# A nanobody against a PqqD family protein

The surface that the nanobody covered, on a PqqD family protein from Pseudorhodoplanes sp., consisted of a short strand and its neighbouring helices and loops. It presented aliphatic and aromatic side chains interspersed with polar and charged ones.

Target sequence: MSVTAVGTTGVGVTVDSVLVRDMTVAAAPIDSGVAVLDLRAGNYVALNAVAGEIWFMLSEPRRVNEIFDILAADYGVGRATLLRDVLPFLQTLVDKRLVRPLDRSEIR

Starting nanobody: QVQLVESGGGLVQAGGSLRLSCAASGRIFISSKMGWFRQAPGKEREFVAVVRLLGGSTDYAHSVKGRFTISRDNAKNTVYLQMNSLKPEDTAVYYCAVLDSDLFDNPETYWGQGTQVTVSS

All structures and binding outcomes here were predictions from modelling the interface, and none was measured. Each round made one or more swaps in the incumbent, the best binder so far, and was judged against it. Numbering runs sequentially along each chain.

## CDR2 and the CDR3 loop

Round 1 put isoleucine in place of Leu54 in CDR2 and, in CDR3, glycine in place of Asp100, aspartate in place of Pro107 and tyrosine in place of Glu108. The starting nanobody could not be placed reliably on the target, so the old contacts were unknown. The combination was predicted to be neutral and was set aside. Its placement was still too uncertain to offer an explanation.

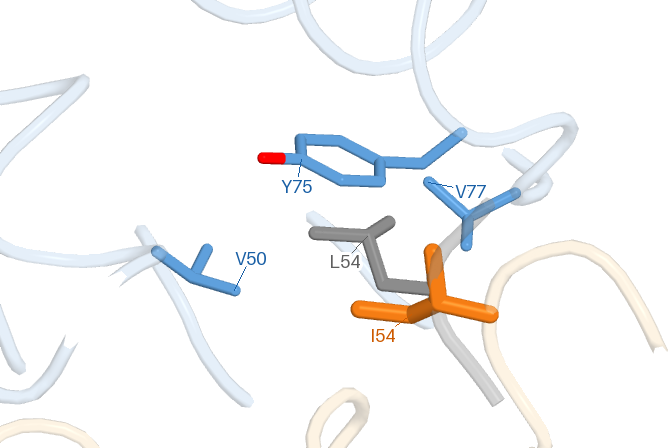
Isoleucine in place of Leu54 near target Val50, Tyr75 and Val77, with the old side chain gray, the new one orange and target residues blue. Only one of the repeated predictions is pictured each time, with dashes for its possible hydrogen bonds; a bond that most other predictions lack is treated as absent in the text.

Round 2 put phenylalanine in place of Leu54, whose partners remained unknown. Predicted affinity was higher, and this design became the incumbent. It had a well-defined position, with Phe54 against target Tyr75 and Val77. The broad ring probably offered that patch more nonpolar surface.

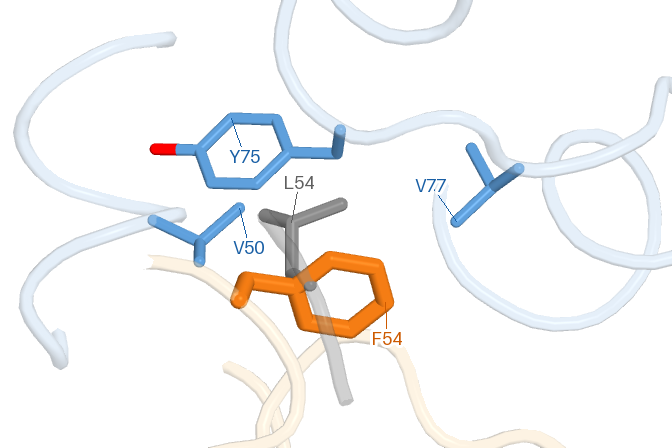
Phenylalanine in place of Leu54 near target Val50, Tyr75 and Val77.

Round 3 tried lysine in place of Phe104, a CDR3 residue lying among target Val45, Leu47, Phe89, Thr92 and Leu93. The swap was predicted to be harmful. No dependable arrangement remained, plausibly because burying a charge among mostly nonpolar groups is costly.

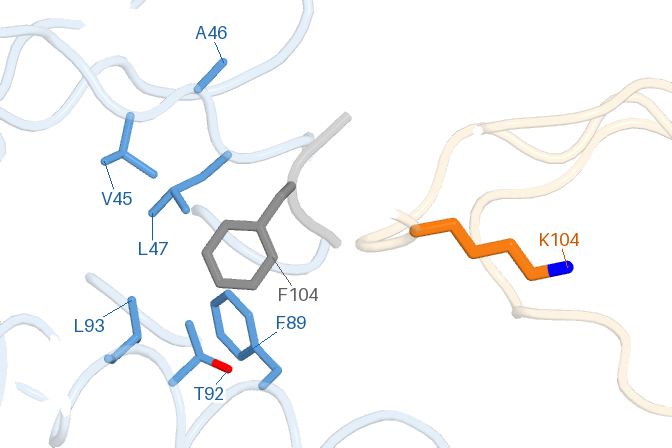
Lysine in place of Phe104, overlaid on the earlier pose with target Val45, Ala46, Leu47, Phe89, Thr92 and Leu93.

Round 4 placed isoleucine in place of Leu103, which touched target Val50, Ala51, Val86 and Phe89 and hydrogen-bonded, backbone to backbone, with target Asn48. Predicted affinity was lower. The binder's position became uncertain, and branching next to the backbone may have fitted this site poorly.

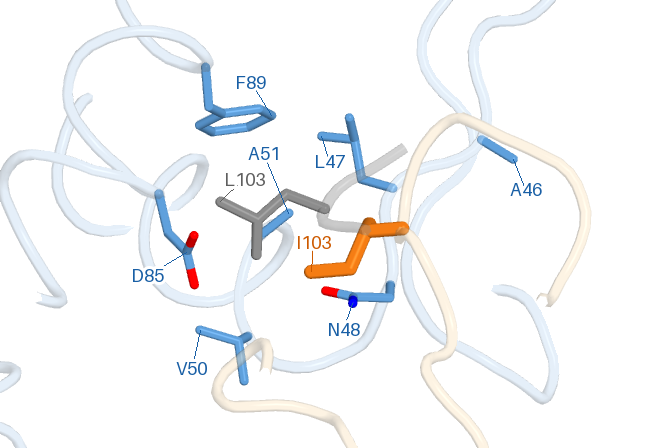
Isoleucine in place of Leu103, overlaid on the earlier pose with target residues including Asn48, Val50, Ala51 and Phe89.

Round 5 combined phenylalanine in place of Leu53, isoleucine in place of Phe54, phenylalanine in place of Leu103 and arginine in place of Pro107. Phe54 and Leu103 had the contacts just described, while the other two had no lasting ones. The set was predicted to be beneficial and was carried forward.

Phe103 kept leucine's partners and added target Ile54 and Asp85. The binder's own Ile54 met target Val50, Tyr75 and Val77, Arg107 grazed target Ser32, and Phe53 found no steady partner. Elsewhere, binder Ile30 reached target Thr81, and binder Ser101 hydrogen-bonded to target Asn48. Fuller packing at position 103 may have contributed, but no swap was isolated.

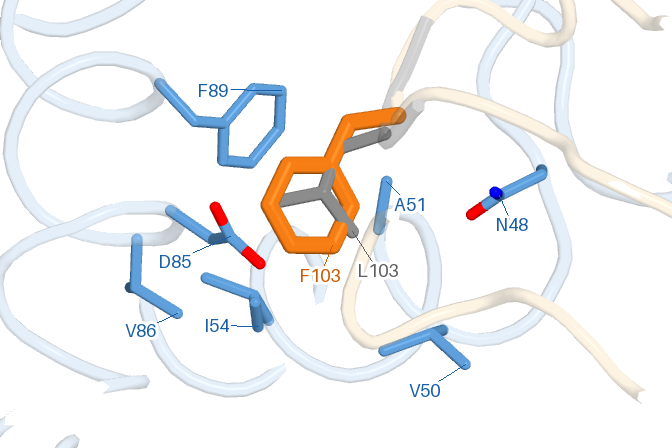
Phenylalanine in place of Leu103 near target Asn48, Val50, Ala51, Ile54, Asp85, Val86 and Phe89.

Round 6 put glycine in place of Phe104, which still bridged target Val45 and Leu47 on the strand and Phe89, Thr92 and Leu93 on a helix. Predicted affinity was far lower. The complex lost its definition, probably because removing the ring left this hydrophobic site empty and loosened the loop.

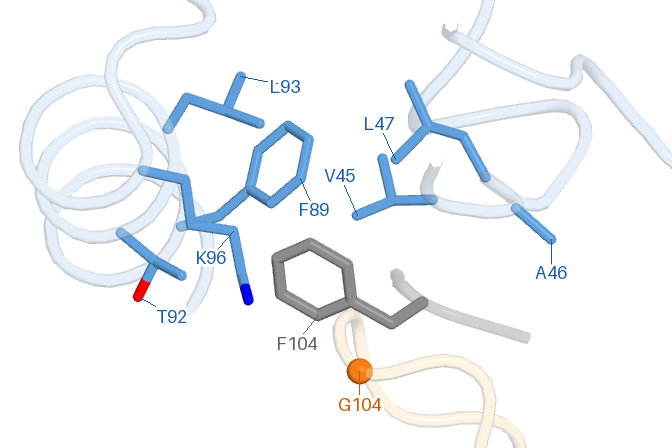
Glycine in place of Phe104, overlaid on the earlier pose with target residues including Val45, Leu47, Phe89 and Leu93.

## The loops facing the helices

Round 7 introduced valine in place of Ile28, glutamate in place of Ile30, tyrosine in place of Phe103 and aspartate in place of Phe104. In CDR1, Ile28 had a backbone hydrogen bond to target Arg84, and Ile30 touched target Thr81 and Asp85, with a backbone hydrogen bond to the latter. Both phenylalanines occupied their hydrophobic sites. Together the swaps were predicted to be strongly deleterious. No reliable contacts could be assigned. Polar groups in nonpolar sites were a likely cause, though the blame could not be divided.

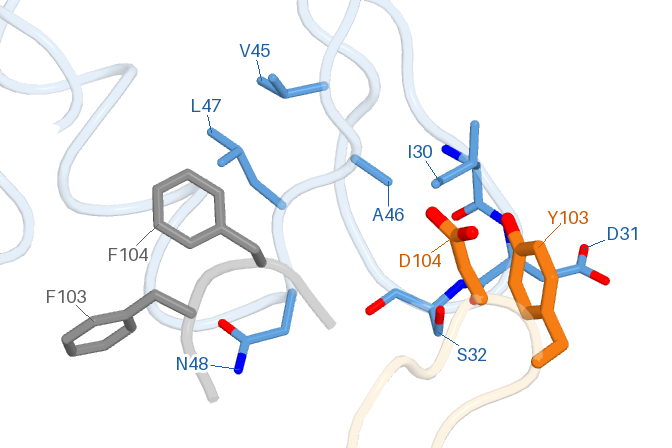
Tyrosine in place of Phe103 and aspartate in place of Phe104, overlaid on the earlier pose with target residues including Val45, Ala46, Leu47 and Asn48.

Round 8 tested alanine in place of Phe103, which lay against target Val50, Ala51, Ile54, Asp85, Val86 and Phe89. This was predicted to be very harmful. The binder had no clear placement, and a methyl group presumably could not fill the space the ring had left.

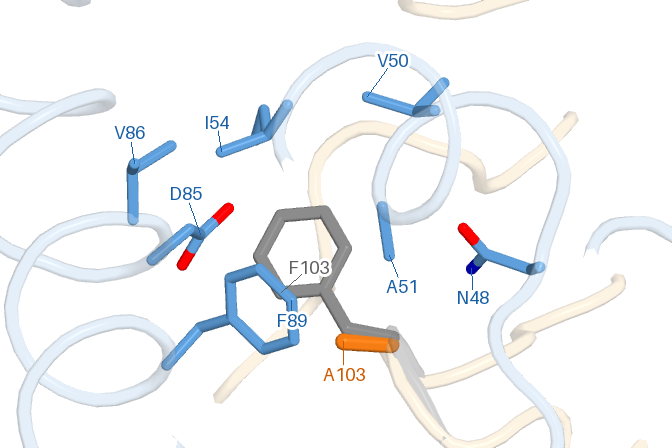
Alanine in place of Phe103 near target Asn48, Val50, Ala51, Ile54, Asp85, Val86 and Phe89.

Round 9 put threonine in place of Ile30, the binder residue resting on target Thr81 and Asp85. Predicted affinity was much lower, and the arrangement became doubtful. Threonine branches like isoleucine, so its smaller size or its hydroxyl was the likelier problem.

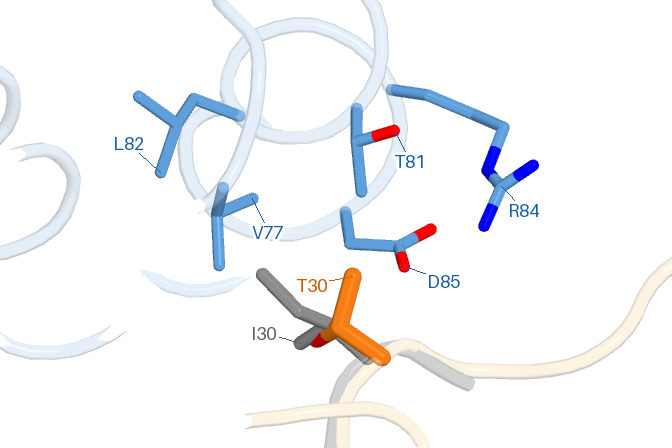
Threonine in place of Ile30 near target Val77, Thr81, Leu82, Arg84 and Asp85.

Round 10 put phenylalanine in place of the binder's Ile54, which touched target Val50, Tyr75 and Val77. The swap was predicted to be helpful and was kept. The ring held those contacts and extended to target Leu71, while binder Phe29 settled against target Asp85. Greater reach probably explained the gain.

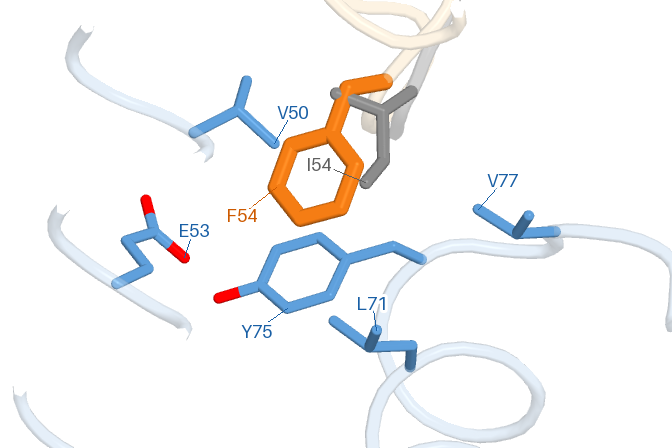
Phenylalanine in place of binder Ile54 near target Val50, Glu53, Leu71, Tyr75 and Val77.

Round 11 tried tyrosine in place of Ile30, now in contact with target Val77 as well as Thr81 and Asp85. It was predicted to be strongly deleterious. No convincing complex emerged, suggesting that a rigid, polar-tipped ring was too bulky here.

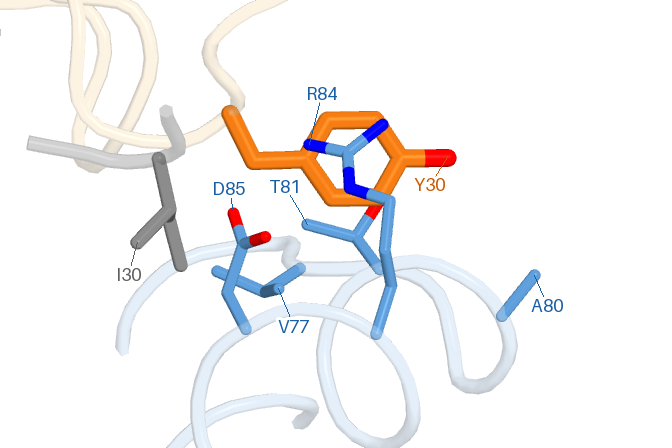
Tyrosine in place of Ile30, overlaid on the earlier pose with target Val77, Ala80, Thr81, Arg84 and Asp85.

Round 12 put tyrosine in place of Phe103, in the pocket lined by target Val50, Ala51, Ile54, Asp85, Val86 and Phe89. Predicted affinity was far lower, with the binder's position unresolved. The only addition was a hydroxyl, which probably lacked room or a hydrogen-bonding partner.

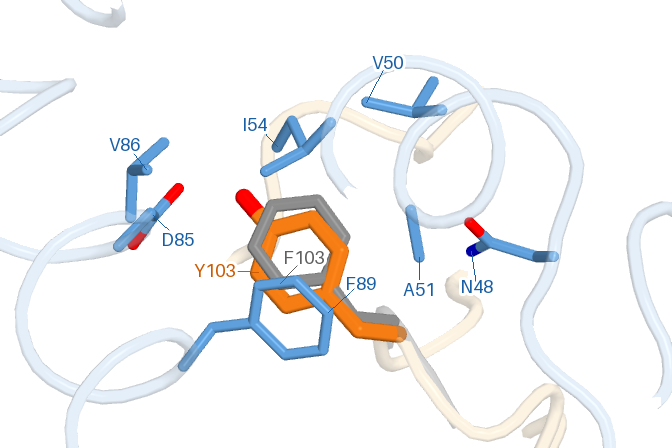
Tyrosine in place of Phe103 near target Asn48, Val50, Ala51, Ile54, Asp85, Val86 and Phe89.

Round 13 tried methionine in place of Ile30, still beside target Val77, Thr81 and Asp85. Predicted affinity was higher, giving a new incumbent. Met30 touched target Leu71, Tyr75, Val77 and Asp85 and kept the backbone bond to Asp85. Binder Asp105 gained packing and a backbone-to-backbone hydrogen bond with target Ala46, although Ser101 lost its bond to target Asn48. A flexible, unbranched nonpolar chain could apparently reach where isoleucine, threonine and tyrosine did not.

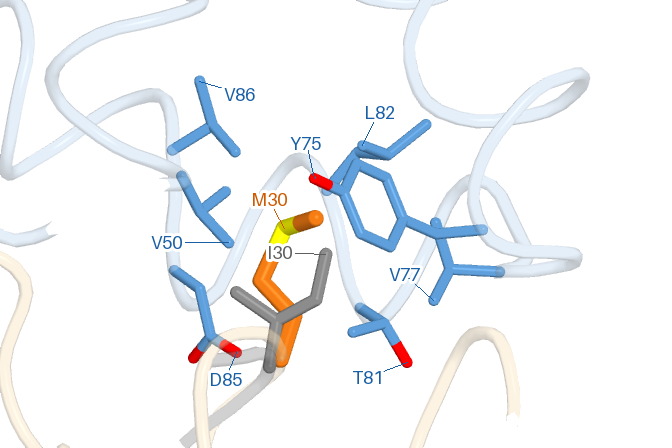
Methionine in place of Ile30 near target Val50, Tyr75, Val77, Thr81, Leu82, Asp85 and Val86.

## Around target Asn48 and Arg84

Round 14 put threonine in place of Ser31, which hydrogen-bonded to target Asn48 and touched target Val50. The swap was predicted to be harmful. Thr31 kept the packing but lost the hydrogen bond, perhaps because its methyl group turned the hydroxyl away in this version of the loop.

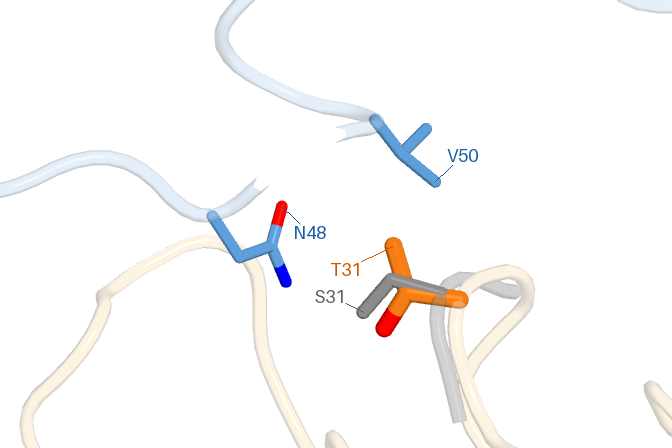
Threonine in place of Ser31 near target Asn48 and Val50.

Round 15 combined proline in place of Ile28, threonine in place of Ser31, leucine in place of Phe54 and leucine in place of Asp100. Ile28 had its backbone bond to target Arg84, and Ser31 met target Asn48 and Val50. Phe54 by then touched only target Val77, and Asp100 brushed target Asn48. The set was predicted to be beneficial, and all four swaps were retained.

Pro28 preserved the backbone bond, Thr31 held both of serine's contacts, Leu54 met target Val50, Tyr75 and Val77, and Leu100 had no lasting partner. Binder Arg27 gained a backbone bond to target Arg84, and Met30 exchanged target Tyr75 for Val86. Binder Arg52 also left Tyr75, and Asp105 lost its backbone bond with target Ala46. Proline may have shaped CDR1 to accommodate threonine, but the individual effects could not be separated.

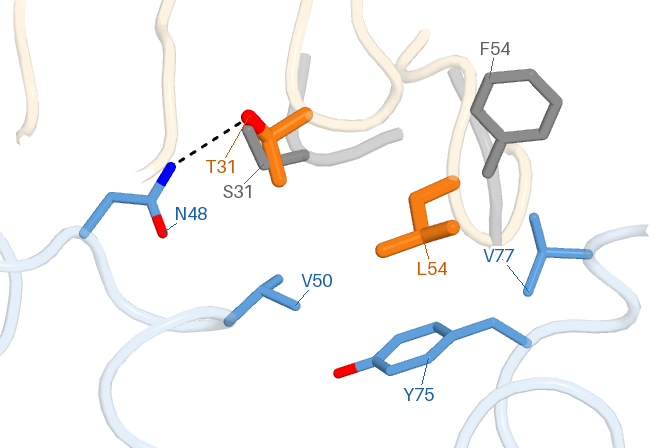
Leucine in place of Phe54 and threonine in place of Ser31 near target Asn48, Val50, Tyr75 and Val77.

Round 16 paired serine in place of Phe29, which lay on target Asp85, with serine in place of Leu54, which covered target Val50, Tyr75 and Val77. Predicted affinity was much lower. The binder could no longer be positioned reliably, probably through lost packing at one or both sites.

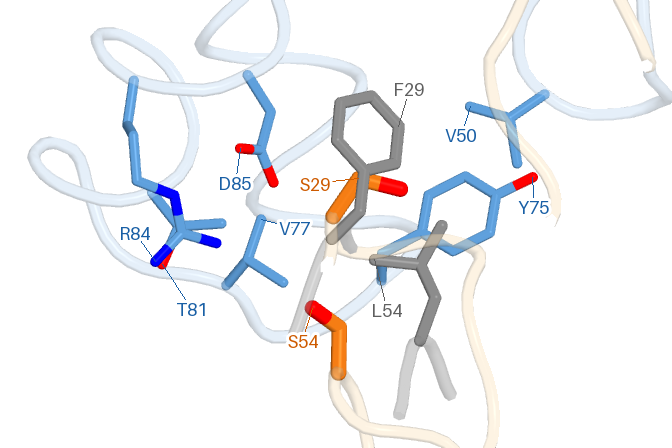
Serine in place of both Leu54 and Phe29 near target Val50, Tyr75, Val77, Thr81, Arg84 and Asp85.

Round 17 paired leucine in place of Phe53, which had no regular target partner, with glutamate in place of Ser101, which only skimmed target Asn48. The pair was predicted to be helpful and entered the incumbent. Glu101 hydrogen-bonded to Asn48, while Leu53 made no lasting contact. Glutamate's longer reach was a plausible reason, although neither swap was tested alone.

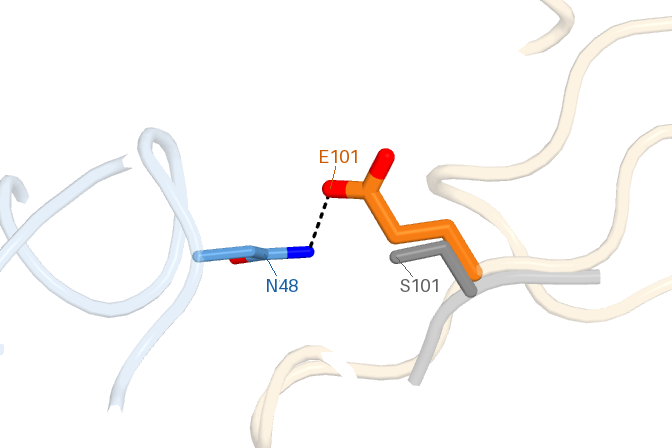
Glutamate in place of Ser101 near target Asn48.

Round 18 put tyrosine in place of Arg27. The arginine hydrogen-bonded to target Thr81 and, despite their shared positive charge, lay against target Arg84, with which it also had a backbone bond. The swap was predicted to be strongly deleterious. Tyr27 made no persistent contact, Pro28 lost its bond to target Arg84, and Phe29 left target Asp85. Glu101's bond to target Asn48 gave way to a backbone one. Arginine had probably helped hold CDR1 against the helix, outweighing any repulsion.

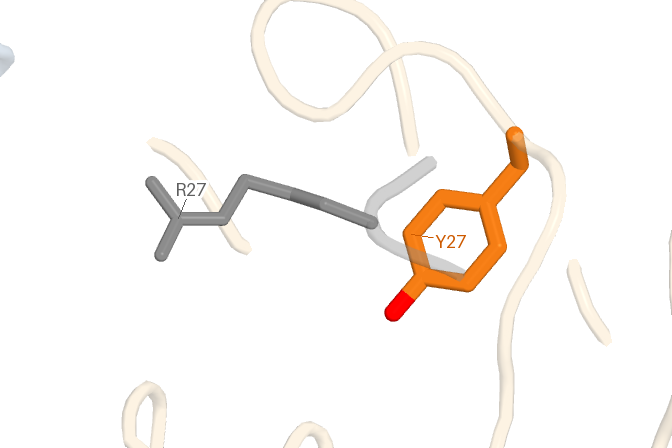
Tyrosine in place of Arg27, with the old binder overlaid on the new pose.

## The whole interface

The best design came from round 17, with a confidently modelled interface and far higher predicted affinity than the start. It carried Pro28, Met30, Thr31, Leu100, Glu101, Phe103 and Arg107, while positions 53 and 54 had returned to leucine.

Final nanobody: QVQLVESGGGLVQAGGSLRLSCAASGRPFMTSKMGWFRQAPGKEREFVAVVRLLGGSTDYAHSVKGRFTISRDNAKNTVYLQMNSLKPEDTAVYYCAVLLEDFFDNRETYWGQGTQVTVSS

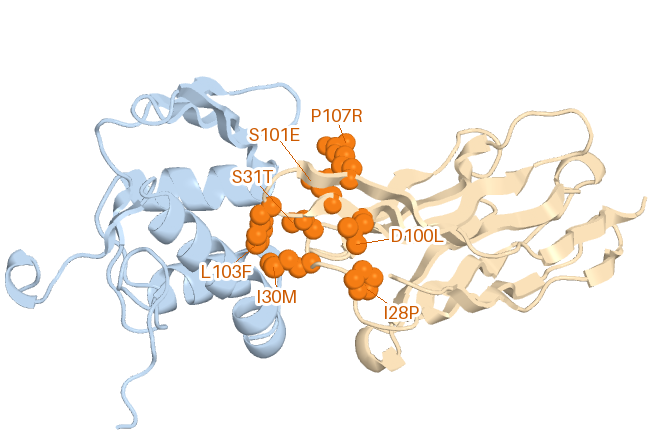
The final complex, with the target pale blue, the binder pale orange and side chains that differ from the start as orange spheres.

The predictions favored a pair of phenylalanines in CDR3. Phe103 filled the pocket around target Val50, Ala51, Ile54, Val86 and Phe89, and Phe104 covered target Val45, Leu47, Phe89, Thr92 and Leu93. They also favored flexible, nonpolar methionine at binder position 30 and a sizeable hydrophobic residue at 54, facing target Tyr75 and Val77. Phenylalanine prevailed there in single swaps, although the best design used leucine. Around this core, the preferred model had hydrogen bonds from binder Thr31, Glu101 and the CDR3 backbone to target Asn48, and from CDR1 to target Thr81, Arg84 and Asp85.

The predictions disfavored lysine or glycine at binder position 104, alanine, isoleucine or tyrosine at 103, threonine or tyrosine at 30, tyrosine at 27, and serines at 29 and 54 together. Threonine at 31 was accepted only alongside other swaps, in a model where it kept its hydrogen bond to target Asn48.